# Fitting a nanobody to a charged face of acylphosphatase

This site on a Pseudomonadota acylphosphatase places acidic side chains beside arginine-bearing loops, with little hydrophobic surface between them. A binder has to complement the acids while tolerating positive charge close by. All structures and binding effects here are computed, and none is measured.

Target sequence: MSTIVRQVTVQGRVQGVGYRAFVEYQAMKLDLEGWVRNRRDGSVEALFAGPAEAVAEIIARCRRGPSSARVTKLDEQPGSVDALDLRRPGERFSTLPTL

Starting nanobody, numbered sequentially along the chain: QVQLVESGGALVQPGGSLRLSCAASGFTVSDYDMRWYRQAPGKEREWVAAIIGKRGLITYEDSVKGRFTISRDDARNTVYLQMNSLKPEDTAVYYCAAVDPSRPDPDADGRPYKHWGQGTQVTVSS

A model of the two together, with the target as the first chain:
Amino acid sequence: MSTIVRQVTVQGRVQGVGYRAFVEYQAMKLDLEGWVRNRRDGSVEALFAGPAEAVAEIIARCRRGPSSARVTKLDEQPGSVDALDLRRPGERFSTLPTL
Amino acid sequence: QVQLVESGGALVQPGGSLRLSCAASGFTVSDYDMRWYRQAPGKEREWVAAIIGKRGLITYEDSVKGRFTISRDDARNTVYLQMNSLKPEDTAVYYCAAVDPSRPDPDADGRPYKHWGQGTQVTVSS
């Protein structure tokens, strides 16, 4: 199976509206590895690792977001497997502190 | 207690093949993220391939995709790197690494501790 690692940056009204909780829930449903965090510039950053079709699906869900959010832009780029080291020990998918 | 021992490095002609082995002791390879890295002379160590966690998700650095295959033999507690169509730029010391999910490393901002083997030399030259 082809596993890919993708990193996304999401802009809009995406902080303080349950967006990270939405992303974590969707990642667990899709059985993905990675993390999500707020950035001080108001964006949300996430890393997803897993089968290509599942990664494409979570990114599509991130473009829509939960009803409480308004996504205005999502930038997608290749991720690094070393970035998975940011996860908290013992967690397949982590919500990380704001950076 | 945790040990990783790489073997299989050799001198080989361009176009040739090698299989590297990483024999692990002190932990179960399927519980860890197992990775291969390489370091060419004068360069920083770079990631090559990974087999991630119990599910065994596999991913490769782009320049080796299609030529290298990582695999895991849980019965032998060993990880392999099959390297085909070798090129001179593949010349490096190859390292096996295991990312310990239960052990934060205080010298790495609490990221999981990474166990390293000693490395095995691969040289691709005519």
């Amino acid at each position: 199976m082809s596993t890919i690692v993708r990193q996304v940056t999401v802009q809009g009204r995406v902080q303080g509206v349950g967006y990270r909780a939405f992303v974590e829930y969707q990642a667990m449903k899709l059985d993905l590895e990675g993390w999500v965090r707020n950035r001080r510039d108001g964006s949300v950053e996430a890393l997803f690792a897993g089968p290509a079709e599942a990664v494409a699906e979570i990114i599509a869900r991130c473009r829509r977001g939960p009803s409480s959010a308004r996504v205005t832009k999502l930038d997608e780029q290749p991720g690094s497997v070393d970035a998975l080291d940011l996860r908290r020990p013992g967690e397949r998918f982590s919500t990380l502190p704001t950076l | 207690q945790v040990q990783l021992v790489e073997s299989g490095g050799a001198l080989v002609q361009p176009g040739g093949s090698l299989r590297l082995s990483c024999a692990a002791s002190g932990f179960t390879v399927s519980d860890y993220d197992m990775r291969w890295y390489r370091q060419a002379p004068g360069k920083e160590r770079e990631w090559v391939a990974a087999i991630i966690g119990k599910r065994g998700l596999i991913t490769y650095e782009d320049s080796v995709k299609g030529r290298f295959t990582i695999s895991r033999d849980d019965a032998r507690n060993t990880v392999y790197l099959q390297m085909n169509s070798l090129k001179p730029e593949d010349t490096a010391v190859y390292y096996c690494a295991a990312v310990d999910p239960s052990r934060p490393d205080p010298d790495a901002d609490g990221r999981p501790y990474k166990h390293w083997g000693q490395g095995t030399q691969v040289t691709v030259s005519s």

Binder R35 and K114 form salt bridges with D82 and D85 on a target helix, where binder Y37, W47, R111 and P112 also sit. CDR2 meets target T3, D31 and E33, while CDR3 reaches target P89 and G90. Each variant is built on, and compared with, the best design so far, called the template.

## 1. A50M/R55K

The A50M/R55K variant is predicted to bind less avidly than the template. In CDR2, A50 grazes target V81, while R55 forms salt bridges with target D31 and E33 and hydrogen-bonds to the D31 backbone. The variant cannot be placed reliably. Lysine keeps the charge but may miss arginine's hydrogen-bond geometry, or methionine may crowd the interface.

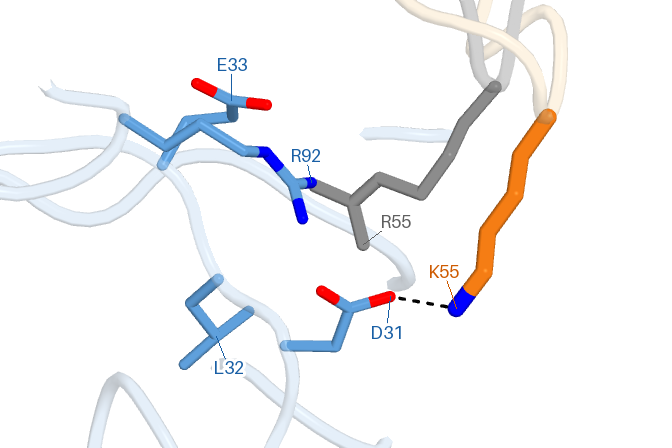
R55K near target D31, E33 and R92, with the old side chain gray, the new one orange and target residues blue. Throughout, dashed lines are the polar contacts of just the one model drawn; the text follows the consensus of the predictions, so the two can differ.

## 2. P104Y

When you put P104Y into the binder, predicted affinity holds, and the mutation is not kept. Either ring at this CDR3 position rests against target P89, so tyrosine finds no new partner. Binder R111 loses its packing with target D85, and binder K114 its salt bridge to target D82, at no evident net cost.

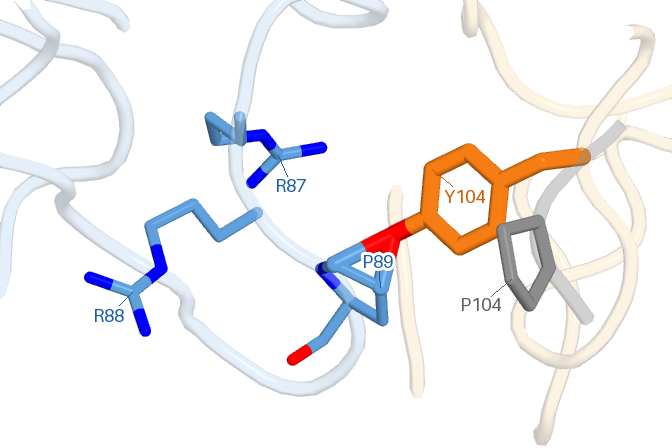
P104Y beside target R87, R88 and P89.

## 3. L57T

Under L57T, the modelled affinity moves downward. This CDR2 leucine only brushes target T3, E33 and G50, yet threonine leaves the binding mode uncertain. Such light contacts explain little, although a shorter, polar side chain may cover this edge less well.

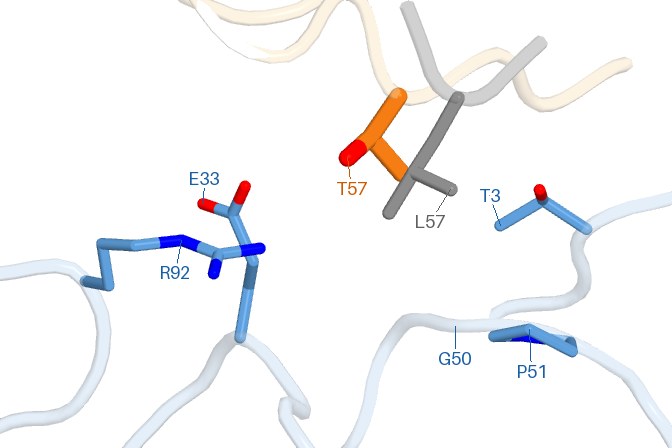
L57T near target T3, E33 and G50.

## 4. T59Q

The binding prediction for T59Q is a loss. T59 in CDR2 lies against target T3 and hydrogen-bonds to its backbone. With glutamine, no dependable complex emerges, perhaps because the longer side chain overshoots a partner that threonine's hydroxyl reaches neatly.

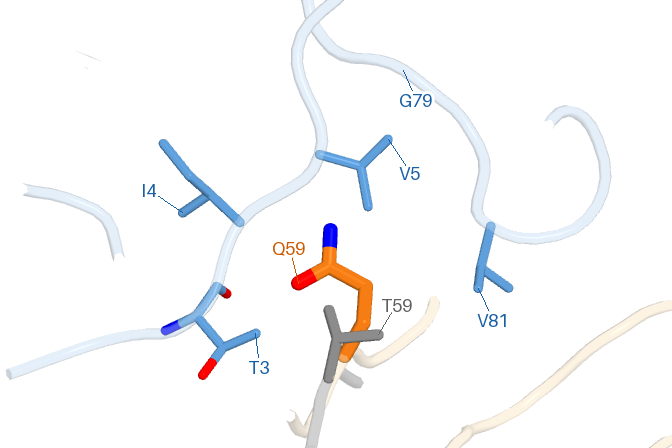
T59Q near target T3, V5 and V81.

## 5. R55S/P104L

The R55S/P104L variant shows poorer predicted binding, and its placement is unresolved. Serine has neither the charge nor the reach to pair with target D31 and E33 as arginine does. Leucine also removes a rigid CDR3 proline beside target P89, so either mutation could contribute.

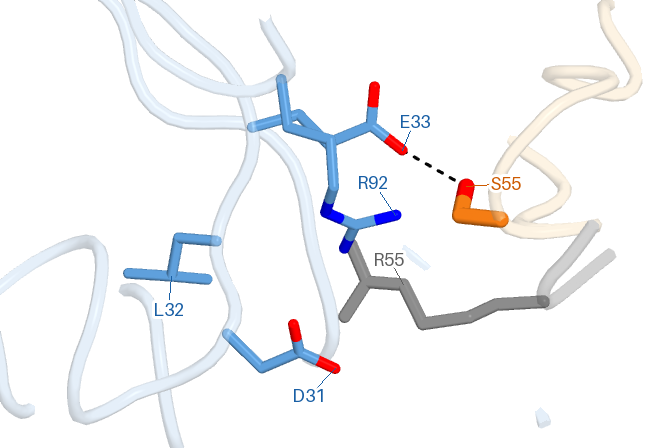
R55S opposite target D31, E33 and R92.

## 6. R55N/T59S

With R55N/T59S introduced, computed affinity falls. No reliable structure shows the new contacts, but neutral asparagine cannot form salt bridges with target D31 and E33. Serine keeps threonine's hydroxyl while dropping a methyl that may help it fit against target T3.

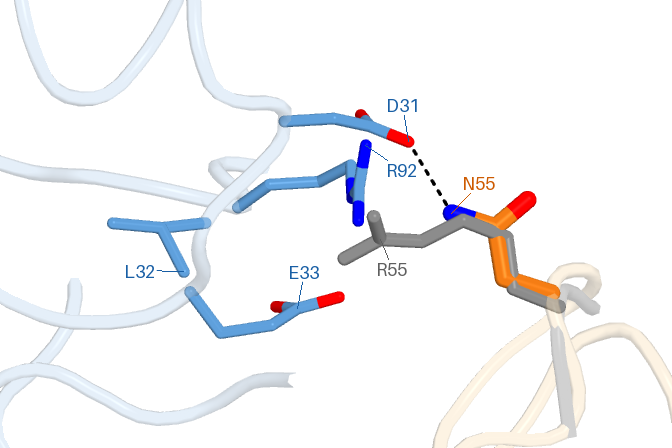
R55N opposite target D31, E33 and R92.

## 7. R111P

The R111P variant is expected to bind less avidly than the template. R111 in CDR3 lies across target D85 and L86, whereas the proline variant has no well-defined docking. Proline removes a long, positive side chain and restricts the backbone, either of which could disturb the fit to the acidic helix.

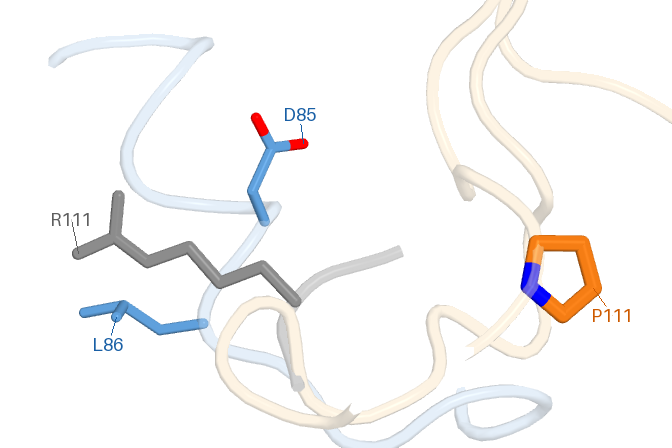
R111P overlaid on the template's pose, beside target D85 and L86.

## 8. R55N/L57S

Putting R55N/L57S into the binder lowers its predicted affinity and leaves its orientation in doubt. CDR2 gives up both the charge facing target D31 and E33 and the leucine near target T3. The result agrees with earlier losses involving these positions, without separating their effects.

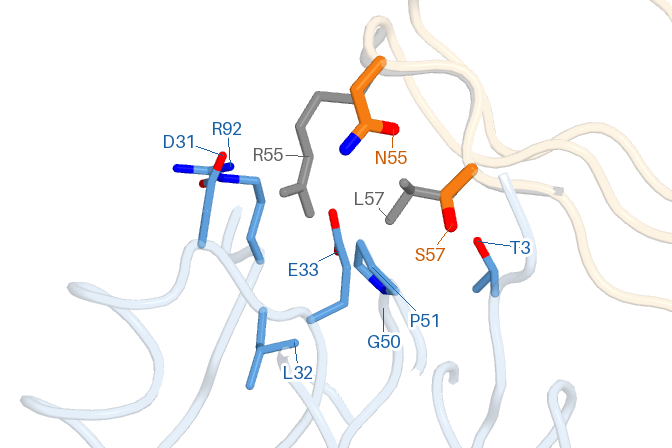
R55N/L57S overlaid on the template's pose, near target T3, D31, E33 and G50.

## 9. I52Y/T59D

Under I52Y/T59D, computed affinity drops, and the starting design remains the template. Binder I52 lightly touches target E33, V81 and L84, where tyrosine may be too bulky. Aspartate cannot donate a side-chain hydrogen bond to the target T3 backbone as threonine can. Without a trustworthy pose, both explanations are tentative.

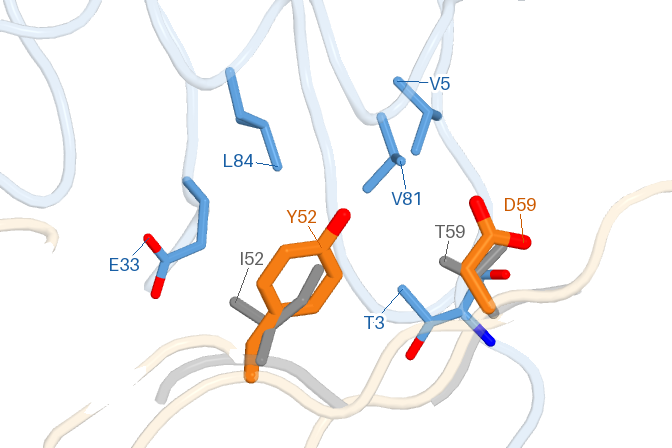
I52Y/T59D overlaid on the template's pose, near target T3, E33, V81 and L84.

## 10. P101R

The binding prediction for P101R is a gain, making this variant the template. The CDR3 proline's backbone hydrogen bond with target G90 gives way to a bond from arginine to the target E91 backbone. Binder R35 gains a hydrogen bond to the target V81 backbone, while binder K114 loses its salt bridge to target D82. The new bonds may outweigh those losses and the nearby positive charge of target R87.

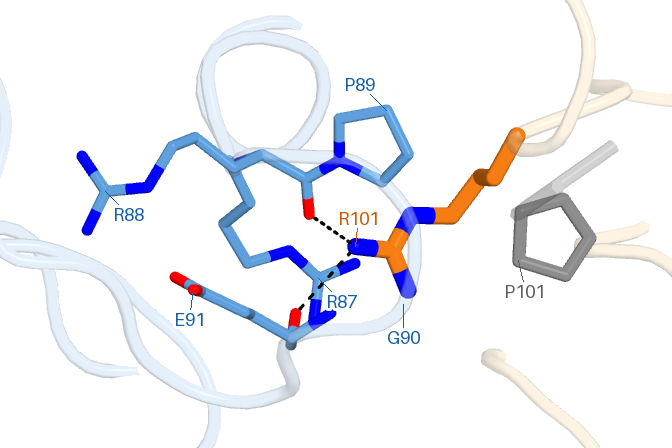
P101R beside target R87, G90 and E91.

## 11. Y32F/S102R

The Y32F/S102R variant shows better predicted binding, and both mutations join P101R in the template. Position 32 in CDR1 makes no lasting target contact with either ring. In CDR3, R102 skims target P89 and G90, where serine has no steady contact, and binder R101 gains a backbone hydrogen bond with target G90. Better seating of the loop is plausible, but neither mutation is tested alone.

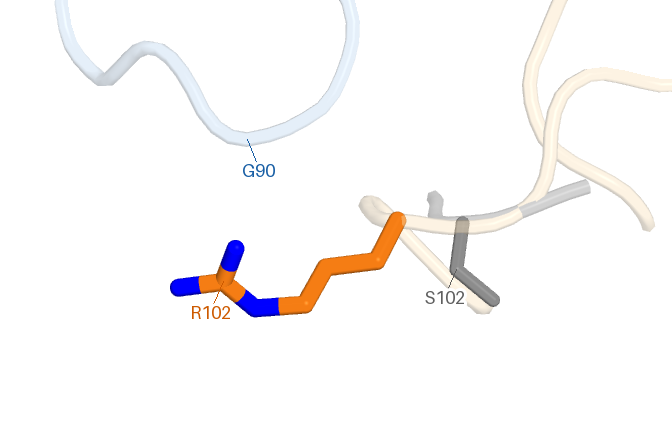
S102R near target G90.

## 12. R111L/P112R

With R111L/P112R introduced, modelled affinity falls sharply. Leucine loses the hold that binder R111 has on target D85 and L86. Binder R112 trades proline's packing against target D85 for glancing contacts with D85, R87, P89 and G90. Binder I52 also loses the packing it has in this template against target E33 and L84. The interface appears looser, even though binder K114 regains its salt bridge to target D82.

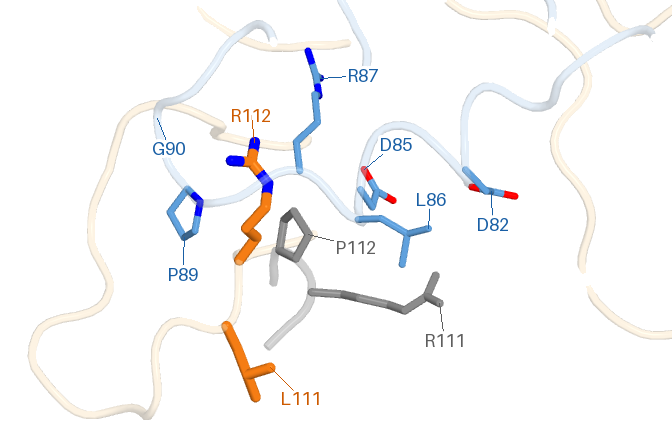
R111L/P112R near target D85, L86, R87 and P89.

## 13. R101P/D107S

The R101P/D107S variant is predicted to bind less avidly than the template. The restored proline keeps the backbone bond with target G90 but gives up packing against target R87 and the bond to target E91. Binder R35 loses its bond to target V81 and binder I52 its packing, while binder K114 recovers target D82. Binder position 107 has no steady contact before or after, though it could influence the shape of CDR3.

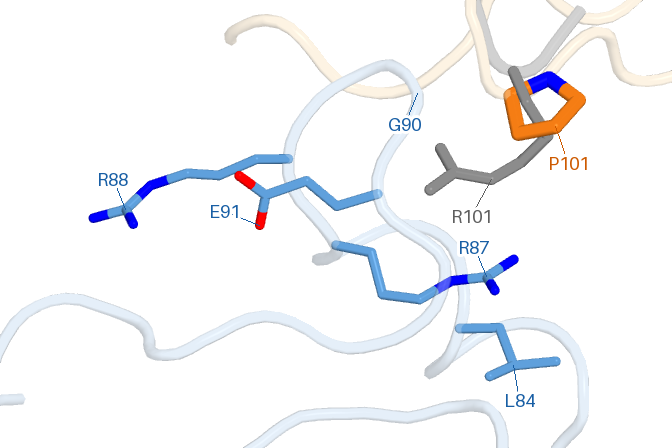
R101P near target R87, G90 and E91.

## 14. R101P/P112R

When you put R101P/P112R into the binder, predicted affinity rises greatly. This variant becomes the template, retaining Y32F/S102R.

Where proline simply rests against target D85, binder R112 makes a backbone-to-backbone hydrogen bond with it, lies along target D85 and R87, and hydrogen-bonds to the backbones of target R87, R88 and E91. Binder P101 keeps its bond with target G90, and binder K114 regains target D82. Binder W47 and A50 lose contacts with target S80 and V81, respectively.

Each mutation appears earlier in a losing pair, so context seems decisive. Arginines at binder positions 101 and 112 may compete for the same stretch of target backbone, and removing one could let the other settle in. Keeping binder R111 may matter too.

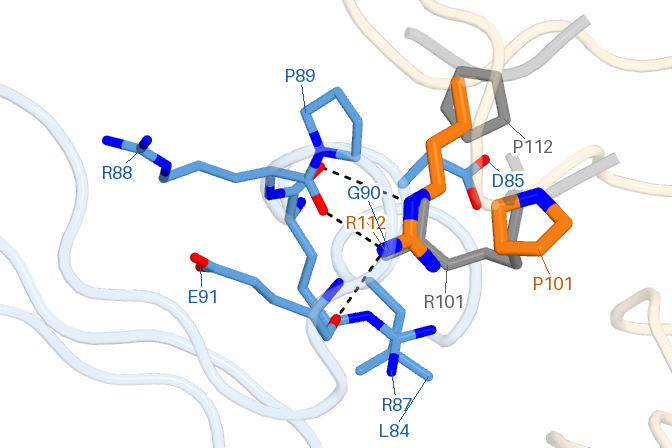
R101P/P112R beside target D85, R87, R88, G90 and E91.

## 15. I58S/R111M

Under I58S/R111M, computed affinity moves steeply downward. Methionine still covers target D85 and L86, but lacks arginine's charge and the hydrogen bond it makes to the target D82 backbone in this template. In CDR2, S58 retains a backbone bond with target T3, while binder I52 loses its packing against target L84. Packing alone may be insufficient at position 111, although losing isoleucine could also unsettle CDR2.

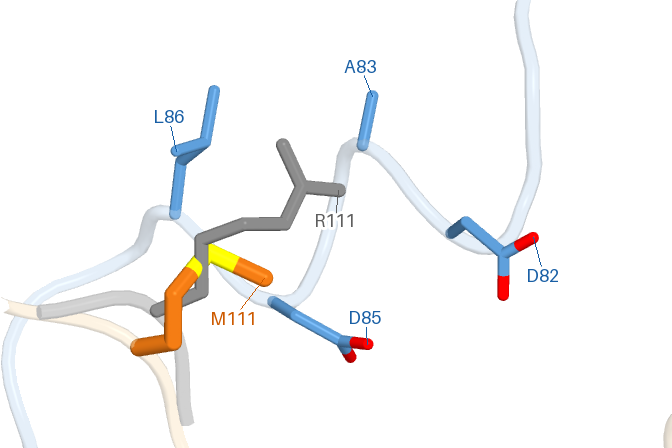
R111M near target D82, D85 and L86.

## 16. A108G/R111L

The binding prediction for A108G/R111L is a large loss, with no convincing bound arrangement. Leucine has no charge or side-chain hydrogen-bond donor to offer where arginine meets target D82, D85 and L86. Binder A108 makes no persistent contact, but glycine may add unhelpful flexibility to CDR3.

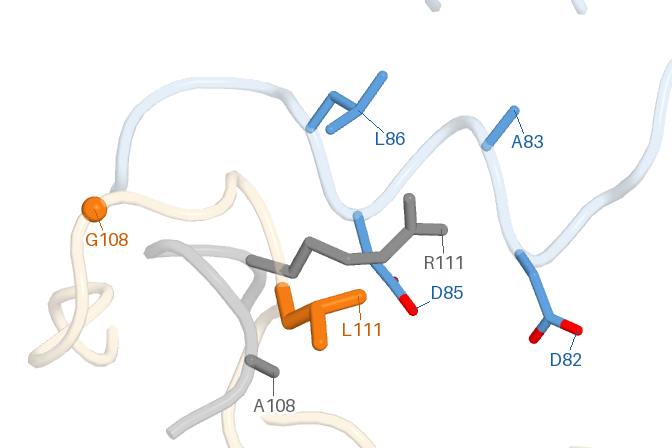
A108G/R111L near target D82, D85 and L86.

## What this target wants from a binder

The best design is variant 14, which differs from the start by Y32F/S102R/P112R. It is predicted to bind far better than the starting nanobody, and its interface is modelled with confidence.

Final sequence: QVQLVESGGALVQPGGSLRLSCAASGFTVSDFDMRWYRQAPGKEREWVAAIIGKRGLITYEDSVKGRFTISRDDARNTVYLQMNSLKPEDTAVYYCAAVDPRRPDPDADGRRYKHWGQGTQVTVSS

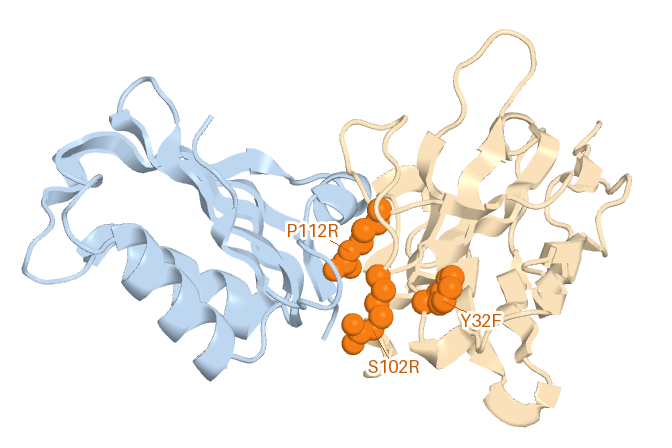
The final complex, with the target pale blue, the binder pale orange and the side chains that differ from the start as orange spheres.

At the target helix, the predictions favor positive and hydrogen-bonding side chains. Binder R35 and K114 pair with target D82 and D85, binder Y37 bonds to target D82, and binder W47 covers target V81. Nearby, binder D33 pairs with target R87. None of these binder positions is mutated, so their roles rest on the modelled contacts. Binder R111 has more support, since every variant replacing it fares worse, though only proline is tested alone.

In CDR2, the predictions favor the starting chemistry: arginine at 55 facing target D31 and E33, aliphatic side chains at 52, 57 and 58, and threonine at 59 against target T3. Single mutations support L57 and T59, while the evidence for the others comes from pairs.

At the target loop from R87 to E91, they favor an arginine that reaches the backbone despite the positive charge nearby. The best arrangement is binder R112 with P101 and R111, accompanied by R102 against target G90. They argue against shrinking L57, lengthening T59, or removing the arginines at 55 and 111, and, more tentatively, against placing arginines at both 101 and 112.